# Side-chain swaps in a minibinder against YjbR

The target is the YjbR protein from Actinomycetes.

Target sequence: MAVGSEGFFSLVRRLAEVKRLDRREYSAFEVRGVKFAYHWPRTETVGLKQLLSEQLALVAERPDVFEPQYAIAGFGWVVVRLDGVEADELAELLYEAWRLSAPEQLVEQEPDWASAPPVLG

Starting binder sequence: MKVEIEKDNGVRAILSAKTETDYEIHIYDGEDIYAGILRLIEGDIYELLIEEGSPRASKPISESIIDQVLEAAEMDSNILKAAYEEWARENQ

In silico complex, binder last:
């Protein structure tokens, strides 16, 4: 089932210590001062921090769903069309973005996420 | 230390820490090159001060490019701050 903006927010709420910062045209999401995701309501897309190699792989495999945003310091931000992903796939990508940004200690406190992707529910 | 932001559309921004708040920046957009300062105002919000009248630019920098650079700086402010910390250690 395709994920909408509310499905994305449901997944984000499961992540530890996430703050939402609203801007005029998007919302940014951060953990311990490090941003890992943003949401663009007008287009129903999300931007997710990924390793650069993963950004390139996602775009290569499904360019109708994943679009590269920019690259910096070995990371590649990927734009995800919410109407083109399944909930379990988005959950996995979102968790990876958060894990790449959160301190190791906080990541270790989330063992269910470290062992399996979260599910909507 | 230099940090590079590379946009999908080929625009590149190269940043070098100058102070805790200021980064020298060069923005490459095709044949056009813009130079200036990316300055931390508060928290993770930056402003971009582009030199006017650059002889290497055929037109003023577009507002879209400015917005994209500022958005990326906010989103990856941790990387910019880490680059300053590394520079500061090397220049003590």
């Amino acid at each position: 089932m395709a994920v909408g903006s509310e499905g994305f927010f449901s997944l984000v709420r499961r992540l530890a210590e996430v703050k939402r910062l609203d801007r005029r045209e998007y919302s940014a999401f951060e953990v311990r001062g490090v941003k890992f995701a943003y949401h663009w309501p007008r287009t129903e897309t999300v931007g997710l921090k990924q390793l650069l190699s993963e950004q390139l792989a996602l775009v290569a495999e499904r360019p109708d769903v994943f679009e590269p945003q920019y690259a910096i310091a070995g990371f590649g931000w990927v734009v995800v069309r919410l109407d083109g992903v399944e909930a379990d796939e988005l959950a996995e990508l979102l968790y990876e973005a958060w894990r790449l940004s959160a301190p190791e200690q906080l990541v270790e406190q989330e063992p269910d996420w470290a062992s399996a992707p979260p599910v909507l529910g | 230390m230099k940090v590079e932001i590379e946009k999908d559309n080929g625009v590149r921004a190269i940043l070098s820490a100058k102070t805790e708040t200021d980064y020298e920046i060069h923005i490459y957009d095709g044949e056009d090159i813009y130079a200036g300062i990316l300055r931390l105002i508060e928290g993770d919000i930056y402003e971009l001060l582009i030199e006017e009248g650059s002889p290497r630019a055929s037109k003023p920098i577009s507002e879209s490019i400015i917005d994209q650079v500022l958005e990326a700086a906010e989103m990856d402010s941790n990387i910019l701050k880490a680059a300053y910390e590394e520079w500061a250690r090397e220049n003590q």

All structures here are computer models, and every effect on binding is predicted from them rather than measured.

## E4L/D44I/M75V

Binder E4, on strand 1, only grazes the target. Binder D44, in a loop, forms a salt bridge with target K35 near the like-charged E30, and binder M75, on helix 1, rests against target A28, K35, Y38 and W77.

Once E4L/D44I/M75V is made, the predicted interaction is severely undermined. No reliable binding arrangement emerges. Losing the salt bridge or methionine's reach could be responsible, but the swaps cannot be separated. The starting design remains the parent sequence.

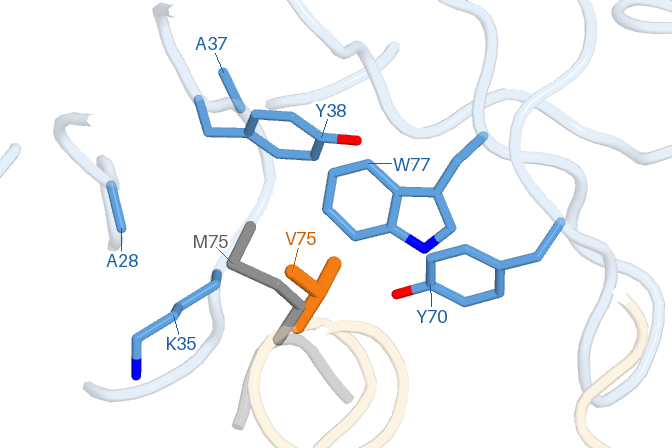
M75V overlaid on the earlier pose near target K35, Y38 and W77, with the old side chain gray, the new one orange and target residues blue. The close-ups each come from a single predicted structure, whose polar contacts are dashed; only those that persist from model to model count as bonds in the text.

## K7H/E71D/E74Q

Binder K7, on strand 1, lies against target Y70. On helix 1, binder E71 brushes target Y26, while binder E74 pairs with target R23 and hydrogen-bonds to Y26.

In this variant, predicted binding is far weaker than in the parent sequence. The binder cannot be placed with confidence. Removing the charge that faces R23 is a plausible cause, though either other swap may contribute.

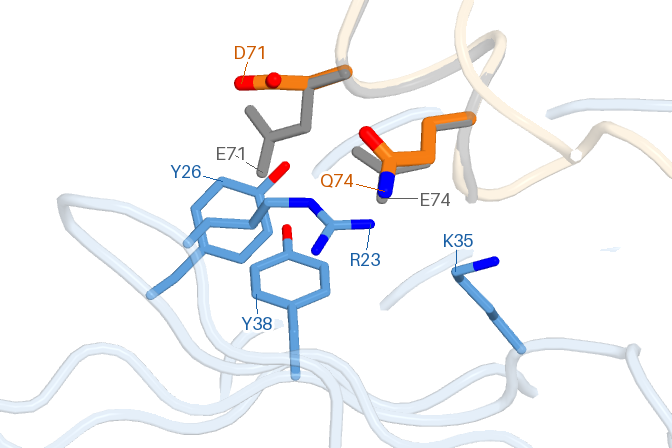
E74Q and E71D overlaid on the earlier pose, with target R23, Y26, K35 and Y38.

## D76F

Binder loop residue D76 hydrogen-bonds to target Y70 and W77 and nestles among them and I72.

The D76F candidate is predicted to be strongly affinity-reducing, and yields no dependable complex. Aromatic neighbors do not always call for an aromatic partner: tyrosine and tryptophan also donate hydrogen bonds, and probably need an acceptor here.

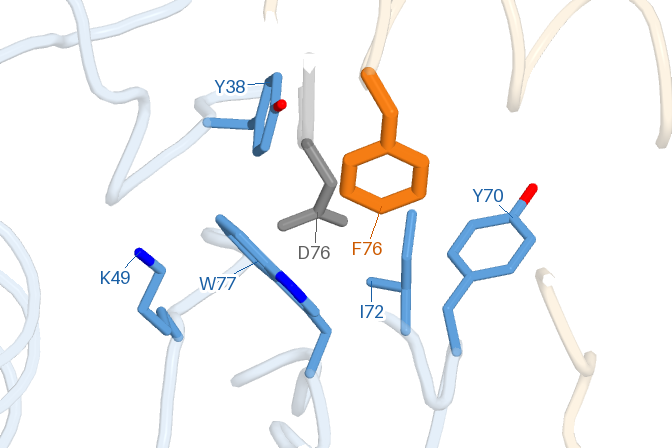
D76F among target Y38, K49, Y70, I72 and W77.

## K7L/D8K

On strand 1, binder K7 contacts target Y70. Binder D8 touches target P68 and shares a backbone hydrogen bond with Q69, but sits near the negatively charged E67.

This candidate is expected to bind more tightly, and becomes the parent sequence. L7 only skims target Y70, while K8 forms a salt bridge with target E67. Turning repulsion into attraction is the likely benefit, although neither swap is tested alone.

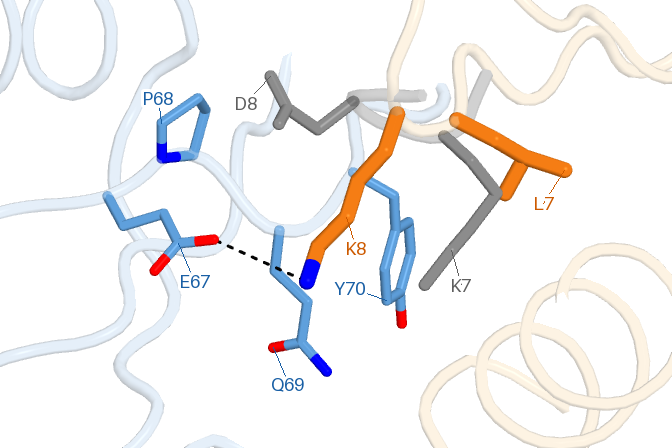
D8K and K7L beside target E67, P68, Q69 and Y70.

## A72L/I79Y

Binder A72, on helix 1, sits against target Y70. Binder I79, on helix 2, meets target I72 and A73.

With A72L/I79Y introduced, predicted affinity falls sharply. Both new residues keep those partners, but their surroundings shift. Target Y70 loses binder I5 and gains L7, K8 and Q68, while the binder's K8 salt bridge and E71 hydrogen bond disappear. Extra bulk at either position may push the binder out of alignment.

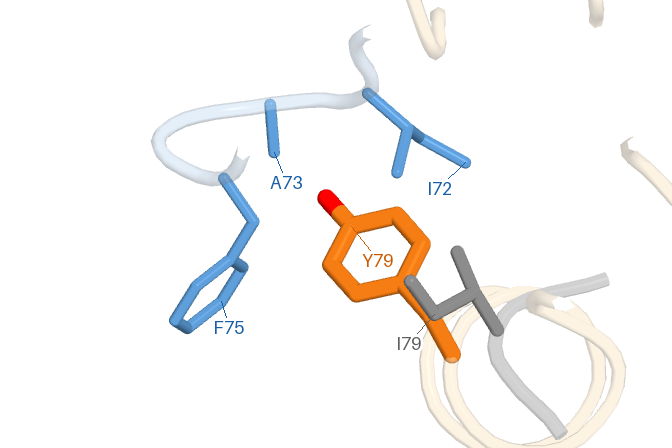
I79Y with target I72, A73 and F75.

## E71R

In the parent sequence, binder E71 on helix 1 hydrogen-bonds to target Q69.

Once E71R is made, the modelled interaction is strengthened, and the swap is carried forward. Arginine lies against target Y38 and W40, and binder K8 gains contact with target Q69. A long side chain with a flat, positive tip probably suits these aromatic rings better than a carboxylate does.

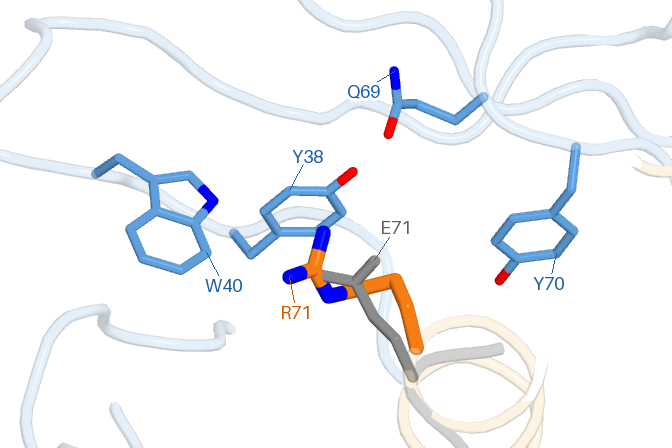
E71R with target Y38, W40, Q69 and Y70.

## P55L

Binder P55 occupies a loop with no consistent target contact.

In the P55L variant, predicted binding is about as strong as in the parent sequence, which is retained. Leucine finds no partner either, presumably because the loop lies away from the interface.

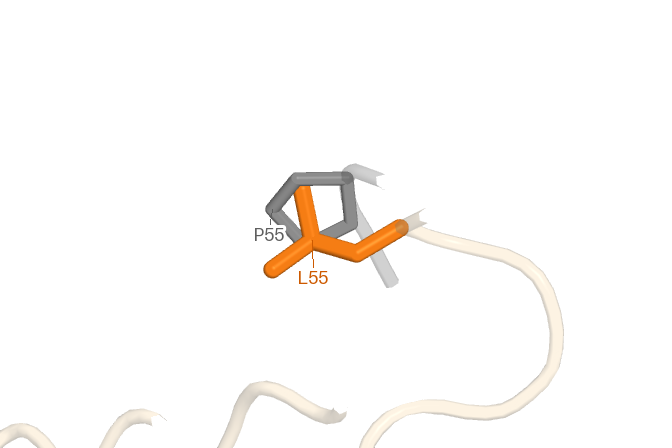
P55L, with no target residue close enough to draw.

## K8Y/I79Q

Binder K8 pairs with target E67 and leans on Q69, while binder I79 touches target I72.

The computed classification for K8Y/I79Q is affinity-reducing. Y8 makes no lasting contact, whereas Q79 still reaches target I72. The cost may come from the lost salt bridge, from setting a polar amide against a hydrophobic residue, or from both.

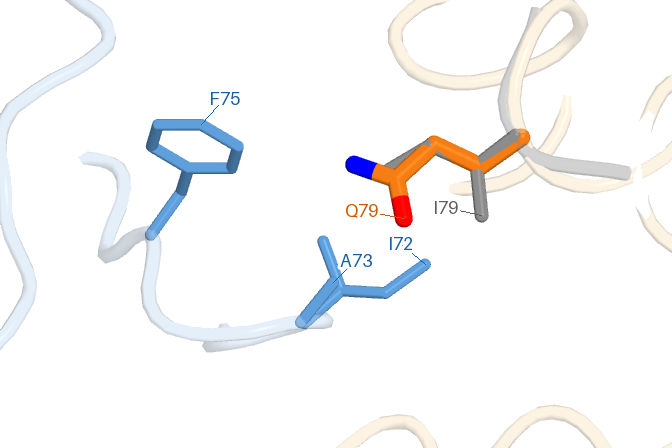
I79Q with target I72, A73 and F75.

## N78T

Binder N78, on helix 2, rests against target V34.

The N78T candidate is expected to bind much like the parent sequence, and is not kept. Threonine only brushes target G33 and V34, which suggests that the original contact contributes little.

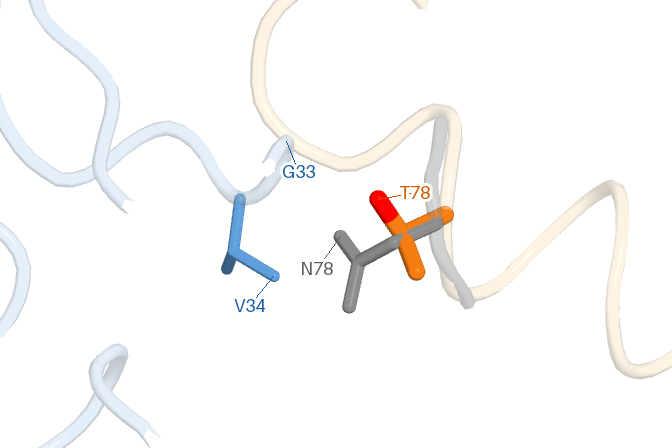
N78T beside target G33 and V34.

## A72R

Binder A72, whose side chain is just a methyl group, lies against target Y70.

With A72R introduced, computed affinity drops steeply, and the model finds no trustworthy placement. There is probably too little room for a long, charged residue. Crowding here would also fit the A72L/I79Y result.

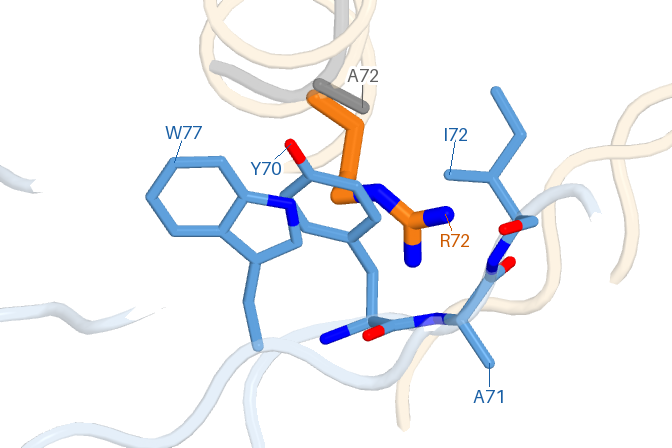
A72R overlaid on the earlier pose, with target Y70, A71, I72 and W77.

## D76L

This swap returns to binder D76, which touches target I72 and hydrogen-bonds to Y70 and W77.

Once D76L is made, the predicted interaction is badly undermined, leaving no convincing complex. Leucine is much nearer aspartate's shape than phenylalanine is, so the missing hydrogen bonds seem a better explanation for both results than size alone.

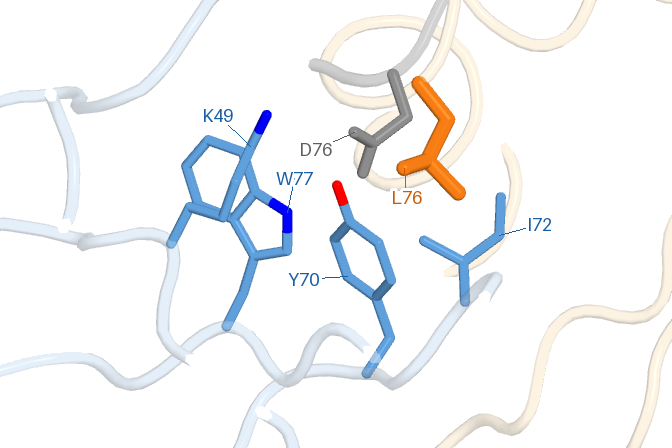
D76L overlaid on the earlier pose, with target K49, Y70, I72 and W77.

## E6W

Binder E6, on strand 1, shares a backbone hydrogen bond with target A71.

In the E6W variant, modelled binding roughly matches the parent sequence, which stays unchanged. Tryptophan keeps the bond and also leans on A71. Strands pair through main-chain atoms, which likely explains the tolerance for such a different side chain.

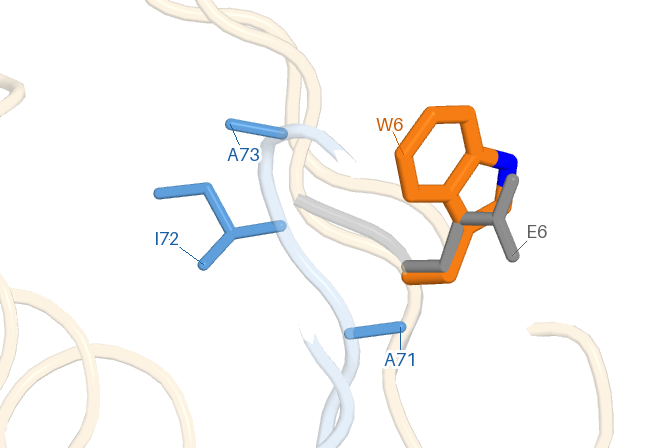
E6W beside target A71, I72 and A73.

## E6S/A72L/E74W

Binder E6 bonds to the backbone of target A71, and binder A72 touches target Y70. Binder E74 makes its salt bridge to target R23 and both contacts and hydrogen-bonds to Y26.

This candidate is classed as strongly affinity-reducing in the predictions. S6 keeps the backbone bond, and L72 meets target Y70 and I72. W74 spreads over target R23, Y26, A28 and K35, with a backbone hydrogen bond to K35. Yet the glutamate's polar bonds are gone, and binder I5 leaves target Y70. The added contacts apparently cannot offset these losses or the possible crowding at binder position 72.

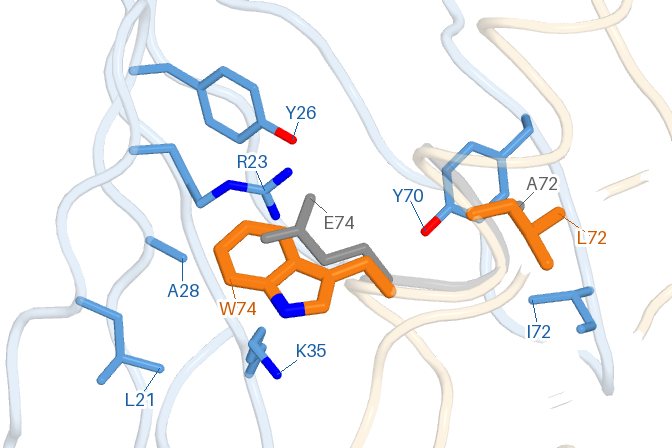
E74W and A72L with target R23, Y26, K35, Y70 and I72.

## E6Y/A72I/E74W

The same binder residues change: E6 beside target A71, A72 against target Y70, and E74 facing target R23 and Y26.

This candidate is expected to bind far more loosely than the parent sequence. Y6 keeps the backbone bond, binder I72 touches target Y70, and W74 repeats its broad contacts. Binder I5 again loses Y70, as in both candidates carrying A72L. That pattern suggests a wedge at binder position 72, though E74W may share the blame.

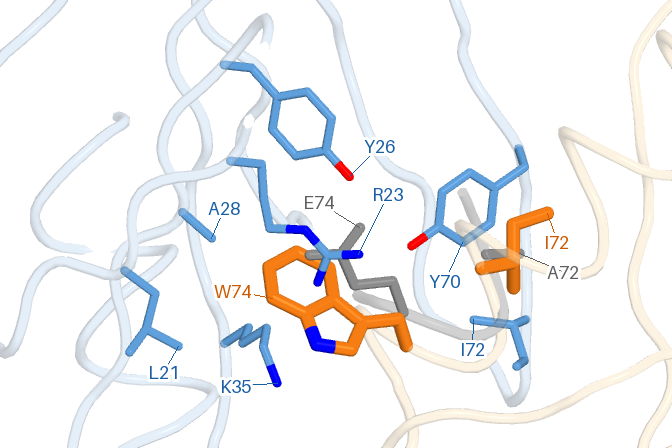
E74W and A72I with target R23, Y26, K35, Y70 and I72.

## E6Q/P55L/R71F

Binder E6 pairs with the backbone of target A71, binder P55 has no regular partner, and binder R71 lies against target Y38 and W40.

With E6Q/P55L/R71F introduced, predicted affinity rises, and all three swaps enter the parent sequence. Q6 keeps the backbone bond and adds contact with target A71, while L55 remains unengaged. F71 settles among target Y26, Y38, Q69 and Y70. Binder D44 gains a salt bridge to target R23, binder A72 gains a backbone hydrogen bond to target Y70, and binder M75 replaces E74 in packing against target Y26. A ring fitting among tyrosines is the likeliest reason, since P55L alone was neutral, but this candidate does not isolate it.

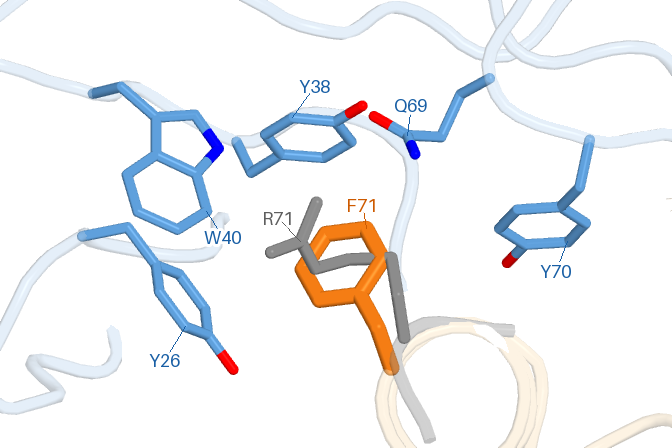
R71F among target Y26, Y38, W40, Q69 and Y70.

## Q6T/L15I

Binder Q6 touches target A71 and bonds to its backbone. Binder L15, on strand 2, has no persistent target contact.

Once Q6T/L15I is made, the predicted interaction is essentially preserved, and the parent sequence stands. T6 gives up the packing but keeps the hydrogen bond, and I15 stays out of contact. Again, the backbone seems to be what matters at position 6.

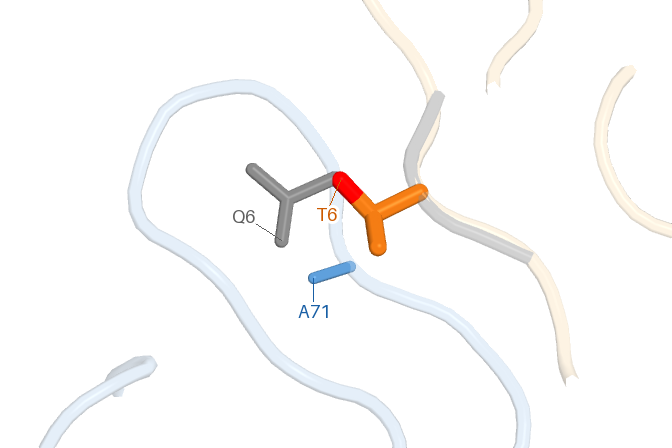
Q6T beside target A71.

## F71V

Binder F71 reaches from helix 1 to target Y26, Y38, Q69 and Y70.

In the F71V variant, computed binding is weaker than in the parent sequence. Valine only grazes target Q69. Binder I45 and E74 gain packing contacts, but D44 loses its bridge to target R23 and binder A72 its hydrogen bond to target Y70. This single swap supports a role for F71, and suggests that the position needs reach more than hydrophobicity alone.

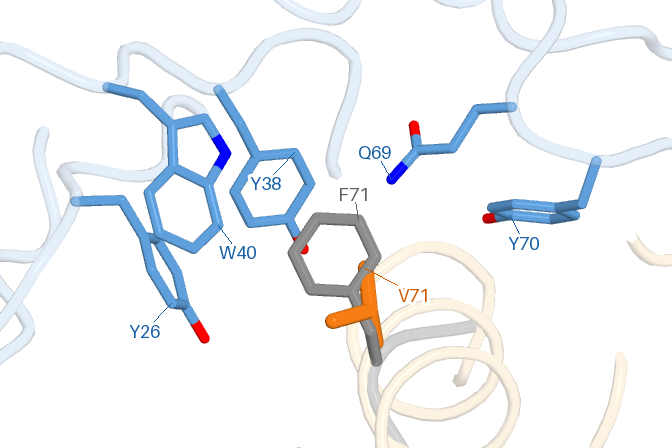
F71V among target Y26, Y38, W40, Q69 and Y70.

## I33V/E52D

Neither binder I33, on strand 4, nor binder E52, in a loop, steadily contacts the target.

I33V/E52D is predicted to be about affinity-neutral, and is not carried forward. The new residues also lack partners, so these conservative swaps probably leave the interface undisturbed.

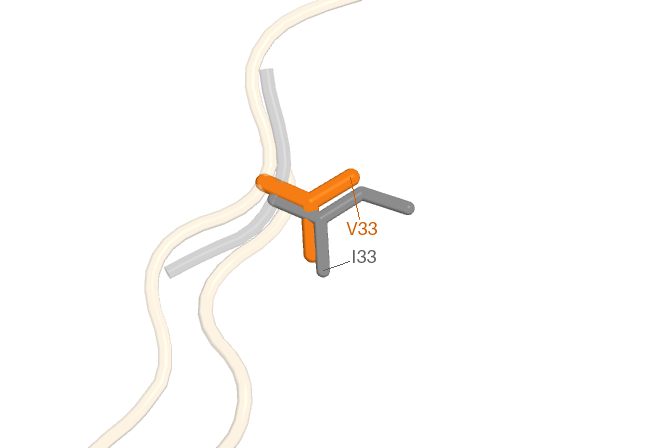
I33V, with no target residue close enough to draw.

## What the predictions favor

The best design overall is the E6Q/P55L/R71F candidate, which differs from the start by E6Q/K7L/D8K/P55L/E71F. It is predicted to bind far better than the start, with a confidently modelled interface.

Final binder sequence: MKVEIQLKNGVRAILSAKTETDYEIHIYDGEDIYAGILRLIEGDIYELLIEEGSLRASKPISESIIDQVLFAAEMDSNILKAAYEEWARENQ

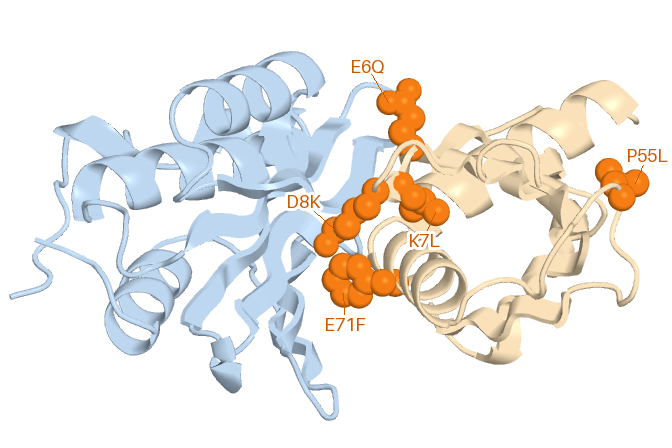
The whole final complex, with the target pale blue, the binder pale orange and side chains that differ from the start as orange spheres.

The predictions favor a binder that fits closely around the target's aromatic residues. Binder position 71 prefers a large side chain with a flat face: phenylalanine appears in the best design, and arginine also improves on glutamate. Position 72 favors a small residue such as alanine against target Y70, and position 76 an aspartate that accepts hydrogen bonds from target Y70 and W77.

Other preferences are less certain because they rest on combined swaps or contacts alone. They include a positive residue at binder position 8 facing target E67, acidic residues at 44 and 74 facing target K35 and R23, and a long, flexible methionine at 75. The binder's hydrophobic V3, I5 and I79 surround target I72.

Position 6 pairs through its backbone and tolerates varied side chains, while the swaps tried at 15, 33, 52, 55 and 78 appear to matter little. The predictions argue against bulk at 72, hydrophobic replacements at 76 and a short side chain at 71, and more tentatively against trading salt bridges for extra contact surface.